# Recognition of a PAS domain-containing protein by a minibinder

The starting design was a 69-residue minibinder that laid its first helix and second strand against a PAS domain-containing protein from Rhodospirillales. All structures and binding outcomes here are predictions, with no experimental measurements behind them.

Target sequence: MLDDLWQMLLGVQYMHSNSREGQTPFFPNRSDDVAKEVCVPYARITTTAFLDECSDTVAAFYAYWDSKRNGRLMPSRVDIDPVEMKRWLPSVTIVDVQRHPQRLVYRLVGTRSVELRGRDVTGLTVEQGYHGTTLEDVLENYRLIIDEKKVVYDLESSMSSTELCEDGETLMLPLSSDGEVVDKVLIYVEVTYLKRSGVHRSTANGLKEF

Starting binder: MKYEILIKSKDNSRFLEVKNKEELEMYKDFVIDYLKEKYIKATGYDSPDSRFKVSEKDGIVILIDLSEE

This is the structural model for those sequences.
Amino acid sequence: MLDDLWQMLLGVQYMHSNSREGQTPFFPNRSDDVAKEVCVPYARITTTAFLDECSDTVAAFYAYWDSKRNGRLMPSRVDIDPVEMKRWLPSVTIVDVQRHPQRLVYRLVGTRSVELRGRDVTGLTVEQGYHGTTLEDVLENYRLIIDEKKVVYDLESSMSSTELCEDGETLMLPLSSDGEVVDKVLIYVEVTYLKRSGVHRSTANGLKEF
Amino acid sequence: MKYEILIKSKDNSRFLEVKNKEELEMYKDFVIDYLKEKYIKATGYDSPDSRFKVSEKDGIVILIDLSEE
């Protein structure tokens, strides 16, 4: 019950992801977004085209990950050095991909991510600790990364929805120790374009209990 | 007061400066995980936790990169 409340509070970033009422197959590029001026409620991008619209910080995080690939499809965990990642680390999450059966476990969660969620989900499965949108939408992001080895960029904006929502960017990137099988997911979240509500978000939601 | 994580390797040391104790614990967890994965890659075995030494007396956490063995 309380987890559901926090899911709703943080879910604005993901609530309009996959399960948007429109249900149209969504490629945030040109073809269907030309339908218009209307809000585009879901913005999953699974190619590097996200670099045309992401924040500078997300682009820098992607460039770091990309620089560690060294010709492979993706870097390994040991290529991703926390000393080098210092500037991003508070907003980073690492999820382990266990197999047989598949189990997605939050292994490391940065302090900013704990603050945004209102709790520390380290050690929980994604089914137990997810936030944002529906579990189905969350698991589809992981499927694209794990099974199809894609990057996932997810942008959500809902200031007009009358909710206490915030714009945020989520970048999810695969890691593999053997270059083929994804065994970890590297996640970075950046709050962008929230000047009207961003300060409100960081002070109100994380500190009301204190 | 400033906090630091000292990462000791066979031939060198690296420092990670952090601004407060809460961040120190978070950065420590990420570095420990990283060093354990390096150990597994280098040896094929899980890293023993007892080789990580933590001292906060001077605001410095010392972590040892066991993958050098």

On the binder's helix, Phe30 sat among target Leu89, Val92, Ile94, Leu108 and Val109. Met26 lay against target Leu89, Pro90, Gly110 and Thr111, while Tyr34 covered target Arg77, Val78 and the loop from Ile80 to Pro82. Salt bridges joined Asp33 to target Arg77 and Arg107, Glu37 to target Lys184, and the strand's Arg14 to target Asp81.

Each design was made from, and compared with, the current lead, initially this starting binder. Residues belong to the binder unless marked as the target's.

## Met26→Val and Tyr34→Leu

Computed binding went down with Met26→Val and Tyr34→Leu. Of methionine's partners, valine kept only target Thr111, and leucine lost target Ile80. The bridge from Asp33 to target Arg107 also disappeared. Reduced coverage may have contributed, although neither mutation was tested alone.

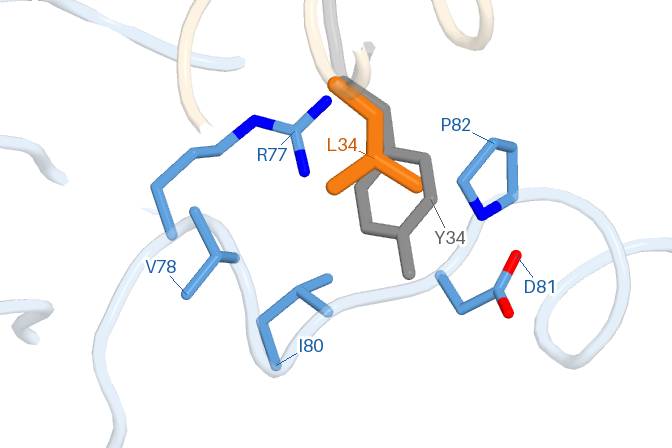
Tyr34→Leu beside target Arg77, Val78 and Ile80 to Pro82, with the old side chain gray, the new one orange and target residues blue. In every panel, a dashed line is a polar contact in that particular model; some don't hold up in repeat predictions, and the text doesn't count them.

## Glu22→Lys and Lys36→Gln

The design with Glu22→Lys and Lys36→Gln came out ahead in the prediction and became the current lead. Lys22 settled against target Thr111, which glutamate had only grazed, while helix position 36 made no lasting contact in either form. Lysine's longer reach may have helped, but the gain belonged to the pair.

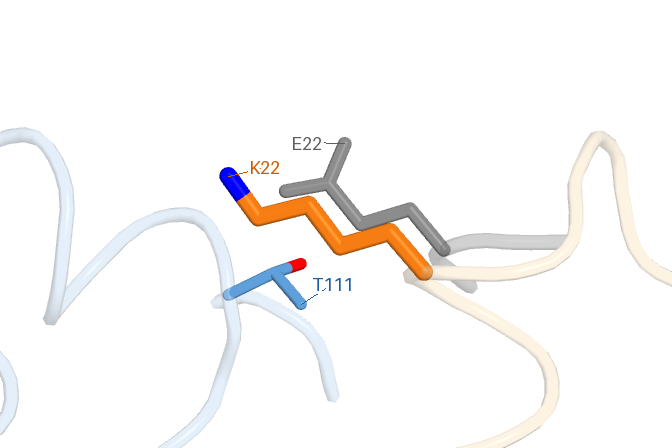
Glu22→Lys beside target Thr111.

## Glu23→Arg and Lys38→Met

Glu23→Arg and Lys38→Met sent computed binding sharply down. Arg23 leaned on target Pro90, previously just brushed, and Met38 kept lysine's contact with target Val78. Phe30 lost its backbone hydrogen bond to target Arg77, but other contacts formed, leaving the size of the drop unexplained.

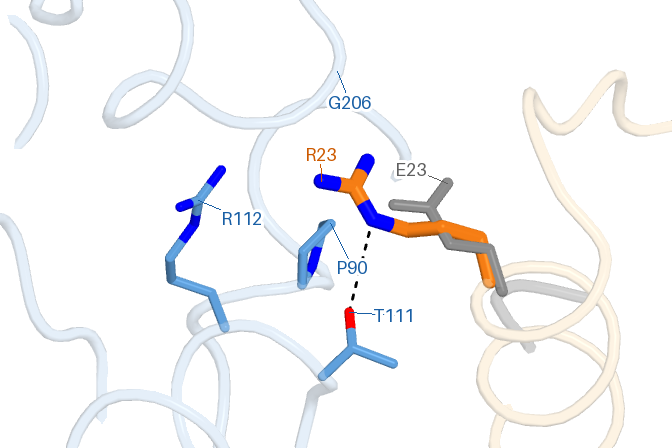
Glu23→Arg near target Pro90, Thr111 and Arg112.

## Tyr27→Ile and Phe30→Trp

With Tyr27→Ile and Phe30→Trp, the design came out behind in the prediction. Isoleucine gave up tyrosine's hydrogen bond to the target Lys86 backbone and its contacts with target Leu89 and Pro90. Tryptophan reached target Pro82 and Met85 but lost target Val109. Touching more residues did not ensure a better fit.

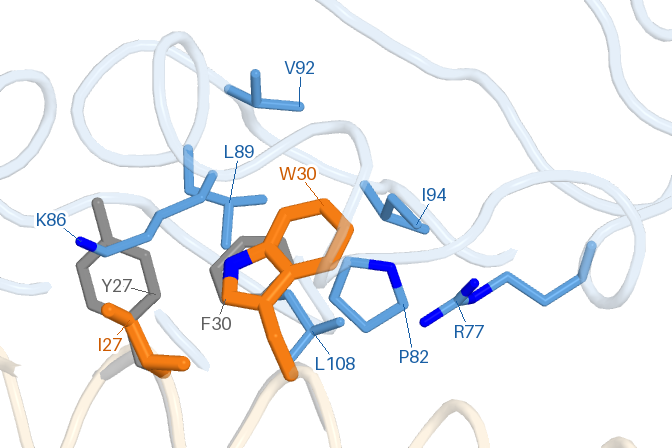
Phe30→Trp and Tyr27→Ile among target Pro82, Lys86, Leu89 and Leu108.

## Ile7→Pro and Met26→Lys

Computed binding fell steeply after Ile7→Pro and Met26→Lys. Lys26 left target Leu89 and Pro90, bridging to target Asp120 and hydrogen-bonding to target Val109 and Thr122. Meanwhile, Glu17 and Tyr27 lost their hydrogen bonds to target Lys86. Position 7 had hardly met the target, but proline, lacking a backbone NH, may have disturbed the first strand.

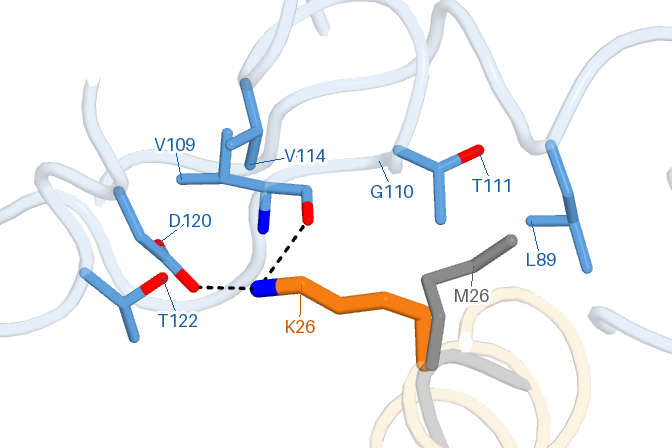
Met26→Lys among target Leu89, Val109, Asp120 and Thr122.

## Phe30→Val and Lys38→Tyr

Phe30→Val with Lys38→Tyr came out far behind in the prediction. Valine touched target Pro82, Leu89 and Leu108 but no longer reached the target's strand residues Val92, Ile94 and Val109. Tyr38 stayed on target Val78. An underfilled hydrophobic pocket was a plausible cause, though position 38 may have contributed.

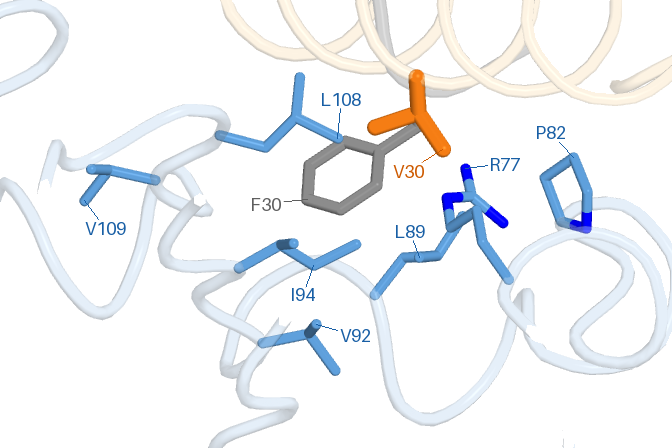
Phe30→Val facing target Leu89, Val92, Ile94 and Leu108.

## Met26→Thr and Glu37→Trp

Met26→Thr and Glu37→Trp left computed binding about level and were not kept. Threonine held target Gly110 and Thr111 but released target Leu89 and Pro90. Trp37 lay against target Arg77 and Lys184 without glutamate's salt bridge. Either the lost contacts were dispensable or the indole's packing made up for them.

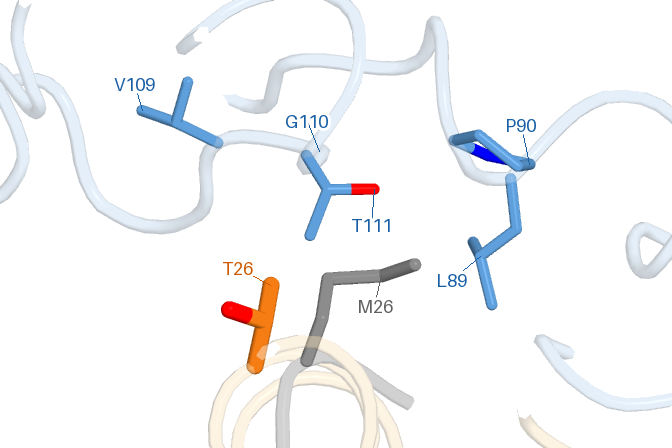
Met26→Thr near target Leu89, Pro90, Gly110 and Thr111.

## Phe30→Val and Lys41→Asn

Pairing Phe30→Val with Lys41→Asn drove computed binding far down. Valine retained the backbone hydrogen bond to target Arg77 but rested only against target Pro82 and Leu108, and Asn41 largely withdrew from target Val78. A second large loss with Val30, under a different partner, strengthened the case for filling this pocket.

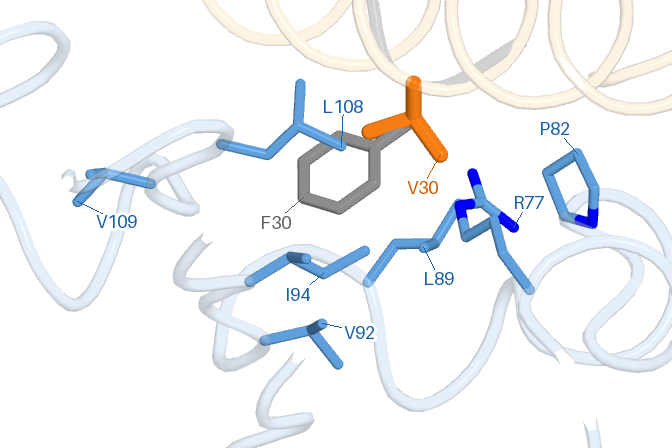
Phe30→Val with target Arg77, Pro82, Ile94 and Leu108.

## Arg14→Tyr and Tyr34→Met

The prediction put Arg14→Tyr with Tyr34→Met far behind the current lead. Neutral Tyr14 still touched target Val83 but could not form the salt bridge to target Asp81. Met34 kept target Asp81 and Pro82 while losing target Arg77, Val78 and Ile80. Both the charge pair and the broad ring may have mattered.

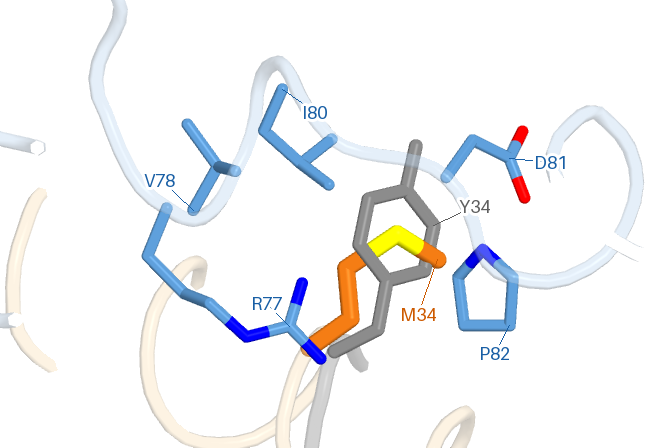
Tyr34→Met beside target Arg77, Val78 and Ile80 to Pro82.

## Tyr34→Trp and Leu66→Arg

Computed binding went up with Tyr34→Trp and Leu66→Arg, and both were carried forward in the current lead. Tryptophan kept tyrosine's partners except target Ile80 and added a hydrogen bond to the target Val78 backbone, presumably through its indole NH. Loop position 66 had no steady contact before or after. Trp34 offered the more visible explanation, but its effect was not isolated.

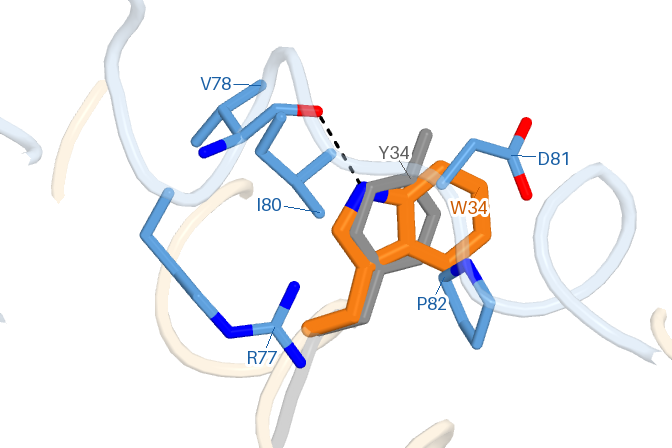
Tyr34→Trp against target Arg77, Val78, Asp81 and Pro82.

## Tyr27→Ala and Trp34→Phe

Tyr27→Ala and Trp34→Phe came out about even in the prediction, so the current lead stood. Alanine shed the hydrogen bond to target Lys86 and nearly all of tyrosine's packing. Phe34 regained target Ile80 but lost the hydrogen bond to target Val78, suggesting that an aromatic face mattered more there than that bond.

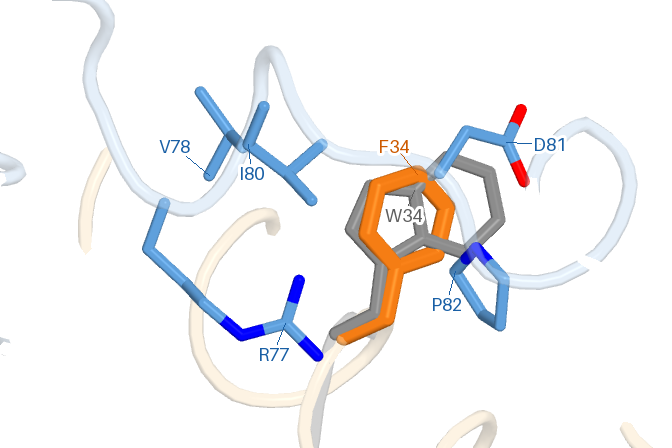
Trp34→Phe beside target Val78, Ile80 and Pro82.

## Tyr27→Lys and Phe30→Tyr

Tyr27→Lys and Phe30→Tyr lowered computed binding. Lys27 only skimmed target Lys86 and Leu89, and Glu17 lost its backbone hydrogen bond. Tyr30 bonded to the backbones of target Val92 and Gly110 but lost target Val109. The new bonds may not have repaid the cost of removing a hydroxyl from water.

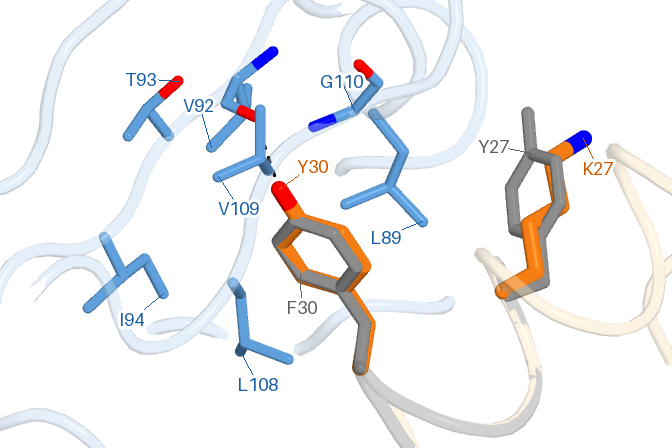
Phe30→Tyr and Tyr27→Lys near target Leu89, Val92 and Gly110.

## Lys22→Gln and Val31→Tyr

The design carrying Lys22→Gln and Val31→Tyr fell behind in the prediction. Gln22 still met target Thr111, and Tyr31 added target Val83 to valine's contact with target Pro82. Leu16, which by now touched target Val83, lost that contact. Crowding or the missing charge might have been responsible, but the contacts did not settle it.

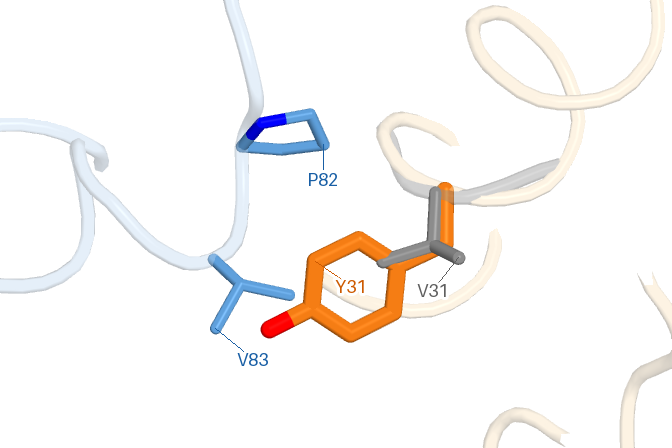
Val31→Tyr beside target Pro82 and Val83.

## Arg14→Ile and Glu17→Asp

Computed binding dropped sharply with the strand mutations Arg14→Ile and Glu17→Asp. Isoleucine touched target Val83 and Lys86 but forfeited the bridge to target Asp81, while Asp17 lost the backbone hydrogen bond to target Lys86. A large loss had again accompanied removal of Arg14, pointing to its charge pair.

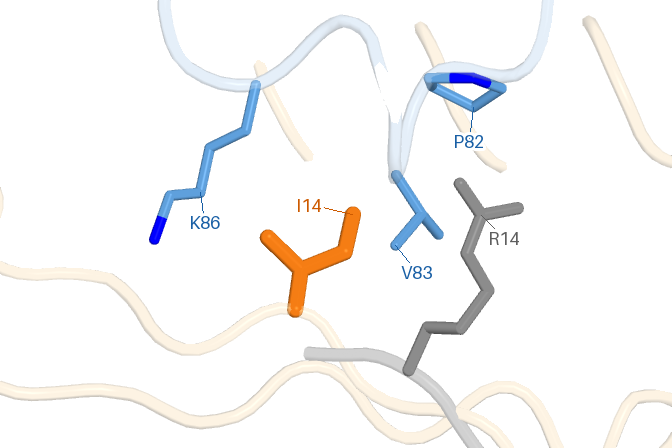
Arg14→Ile near target Pro82, Val83 and Lys86, with the old binder laid onto the new pose.

## Lys38→Phe and Lys41→Phe

Lys38→Phe and Lys41→Phe finished far behind in the prediction. Both rings rested on target Val78, which Lys38 had contacted and Lys41 had only grazed in the current lead. These contacts did not explain the loss; replacing charged helix residues with partly exposed hydrophobic ones may have been costly.

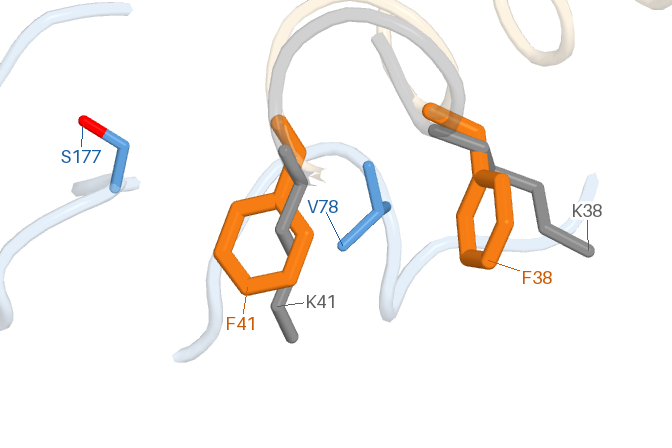
Lys38→Phe and Lys41→Phe near target Val78 and Ser177.

## Val18→Leu and Tyr27→Ala

Computed binding held about steady with Val18→Leu and Tyr27→Ala, and neither was adopted. Strand position 18 remained out of steady contact. Alanine again surrendered tyrosine's hold on target Lys86 and Pro90 and scarcely reached target Leu89, suggesting that Tyr27 contributed less than its contacts implied.

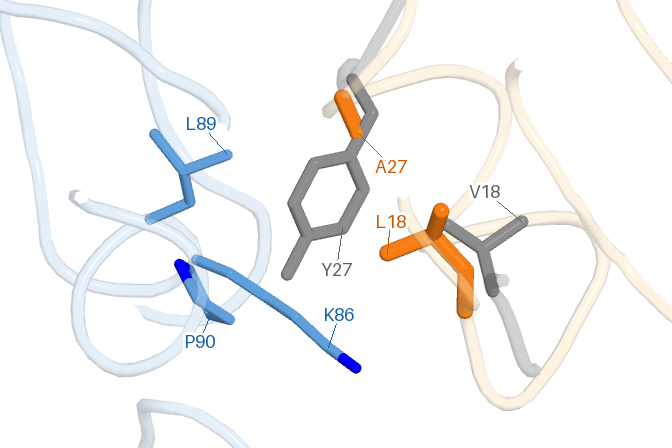
Tyr27→Ala and Val18→Leu with target Lys86, Leu89 and Pro90.

## Leu16→Phe and Met26→Glu

After Leu16→Phe and Met26→Glu, computed binding went down. Phe16 kept leucine's partners, target Val83 and Lys86. Glu26 hydrogen-bonded to target Thr111 but left target Leu89 and Pro90. Since the Thr26 design had tolerated that loss, the carboxylate near a nonpolar surface or the bulkier Phe16 seemed a likelier cause.

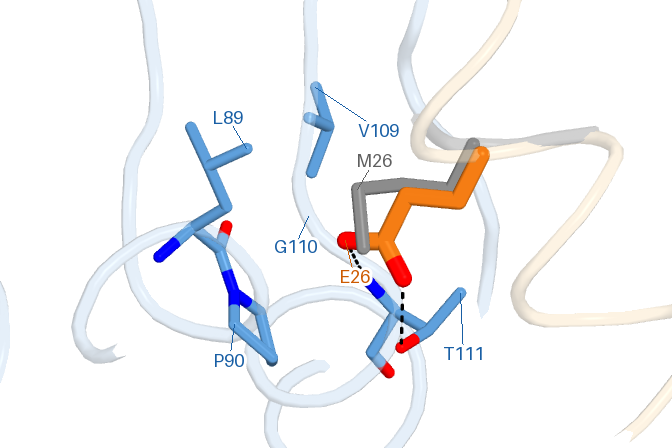
Met26→Glu among target Leu89, Pro90, Gly110 and Thr111.

## Glu23→Asp and Phe30→Lys

Glu23→Asp with Phe30→Lys came out far behind in the prediction. The binder could not be placed reliably, so no new contacts could be assigned. Glu23 had been peripheral, whereas Phe30 had filled the hydrophobic pocket, making a charge at position 30 the more probable cause.

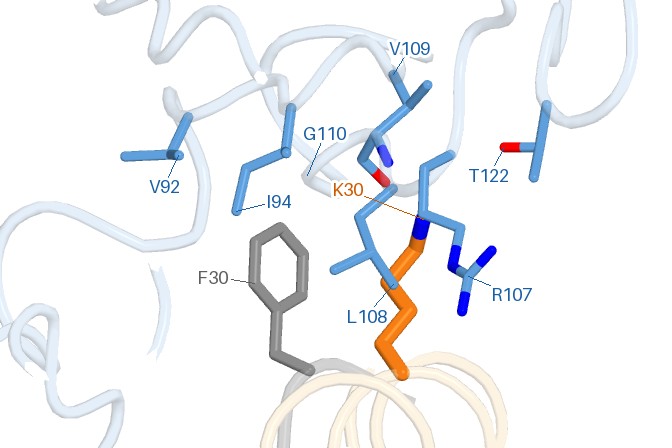
Phe30→Lys near target Val92, Ile94 and Leu108, with the variant laid onto the earlier design's pose.

## The final design

The best design combined Glu22→Lys, Tyr34→Trp, Lys36→Gln and Leu66→Arg. It came out far ahead of the start in the prediction, with a confidently modelled interface.

Final binder: MKYEILIKSKDNSRFLEVKNKKELEMYKDFVIDWLQEKYIKATGYDSPDSRFKVSEKDGIVILIDRSEE

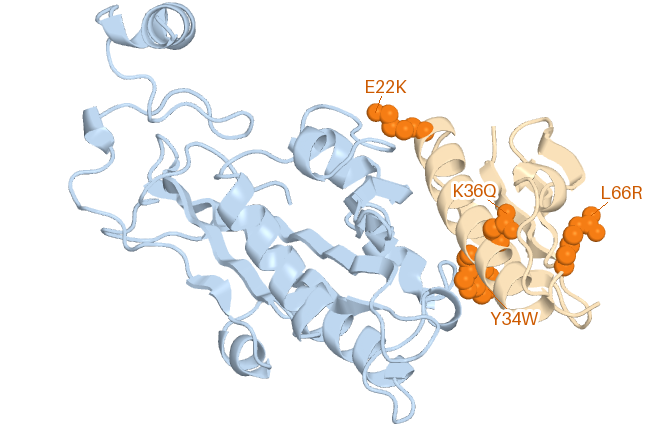
The final complex, with the target pale blue, the binder pale orange and side chains that differ from the start as orange spheres.

## What this target wants from a binder

The predictions favored an interface built on two aromatic helix residues. At position 30, phenylalanine suited the pocket around target Leu89, Val92, Ile94 and Leu108; designs with smaller, larger, hydroxylated or charged replacements all fell behind. At position 34, tryptophan served best or about equally with phenylalanine over target Arg77 to Pro82, whereas designs with leucine or methionine lost ground.

Around this core, the predictions favored Arg14 opposite target Asp81, Lys22 beside target Thr111, and an uncharged residue such as methionine at position 26. Asp33 kept its bridges to target Arg77 and Arg107 in the final design but was never varied. Position 27 tolerated alanine, and position 37 accepted tryptophan in one pairing.

Because mutations came in pairs, these preferences remain inferences. They argue against shrinking or charging position 30, removing Arg14, replacing Lys38 with a hydrophobic or aromatic residue, and putting proline in the first strand.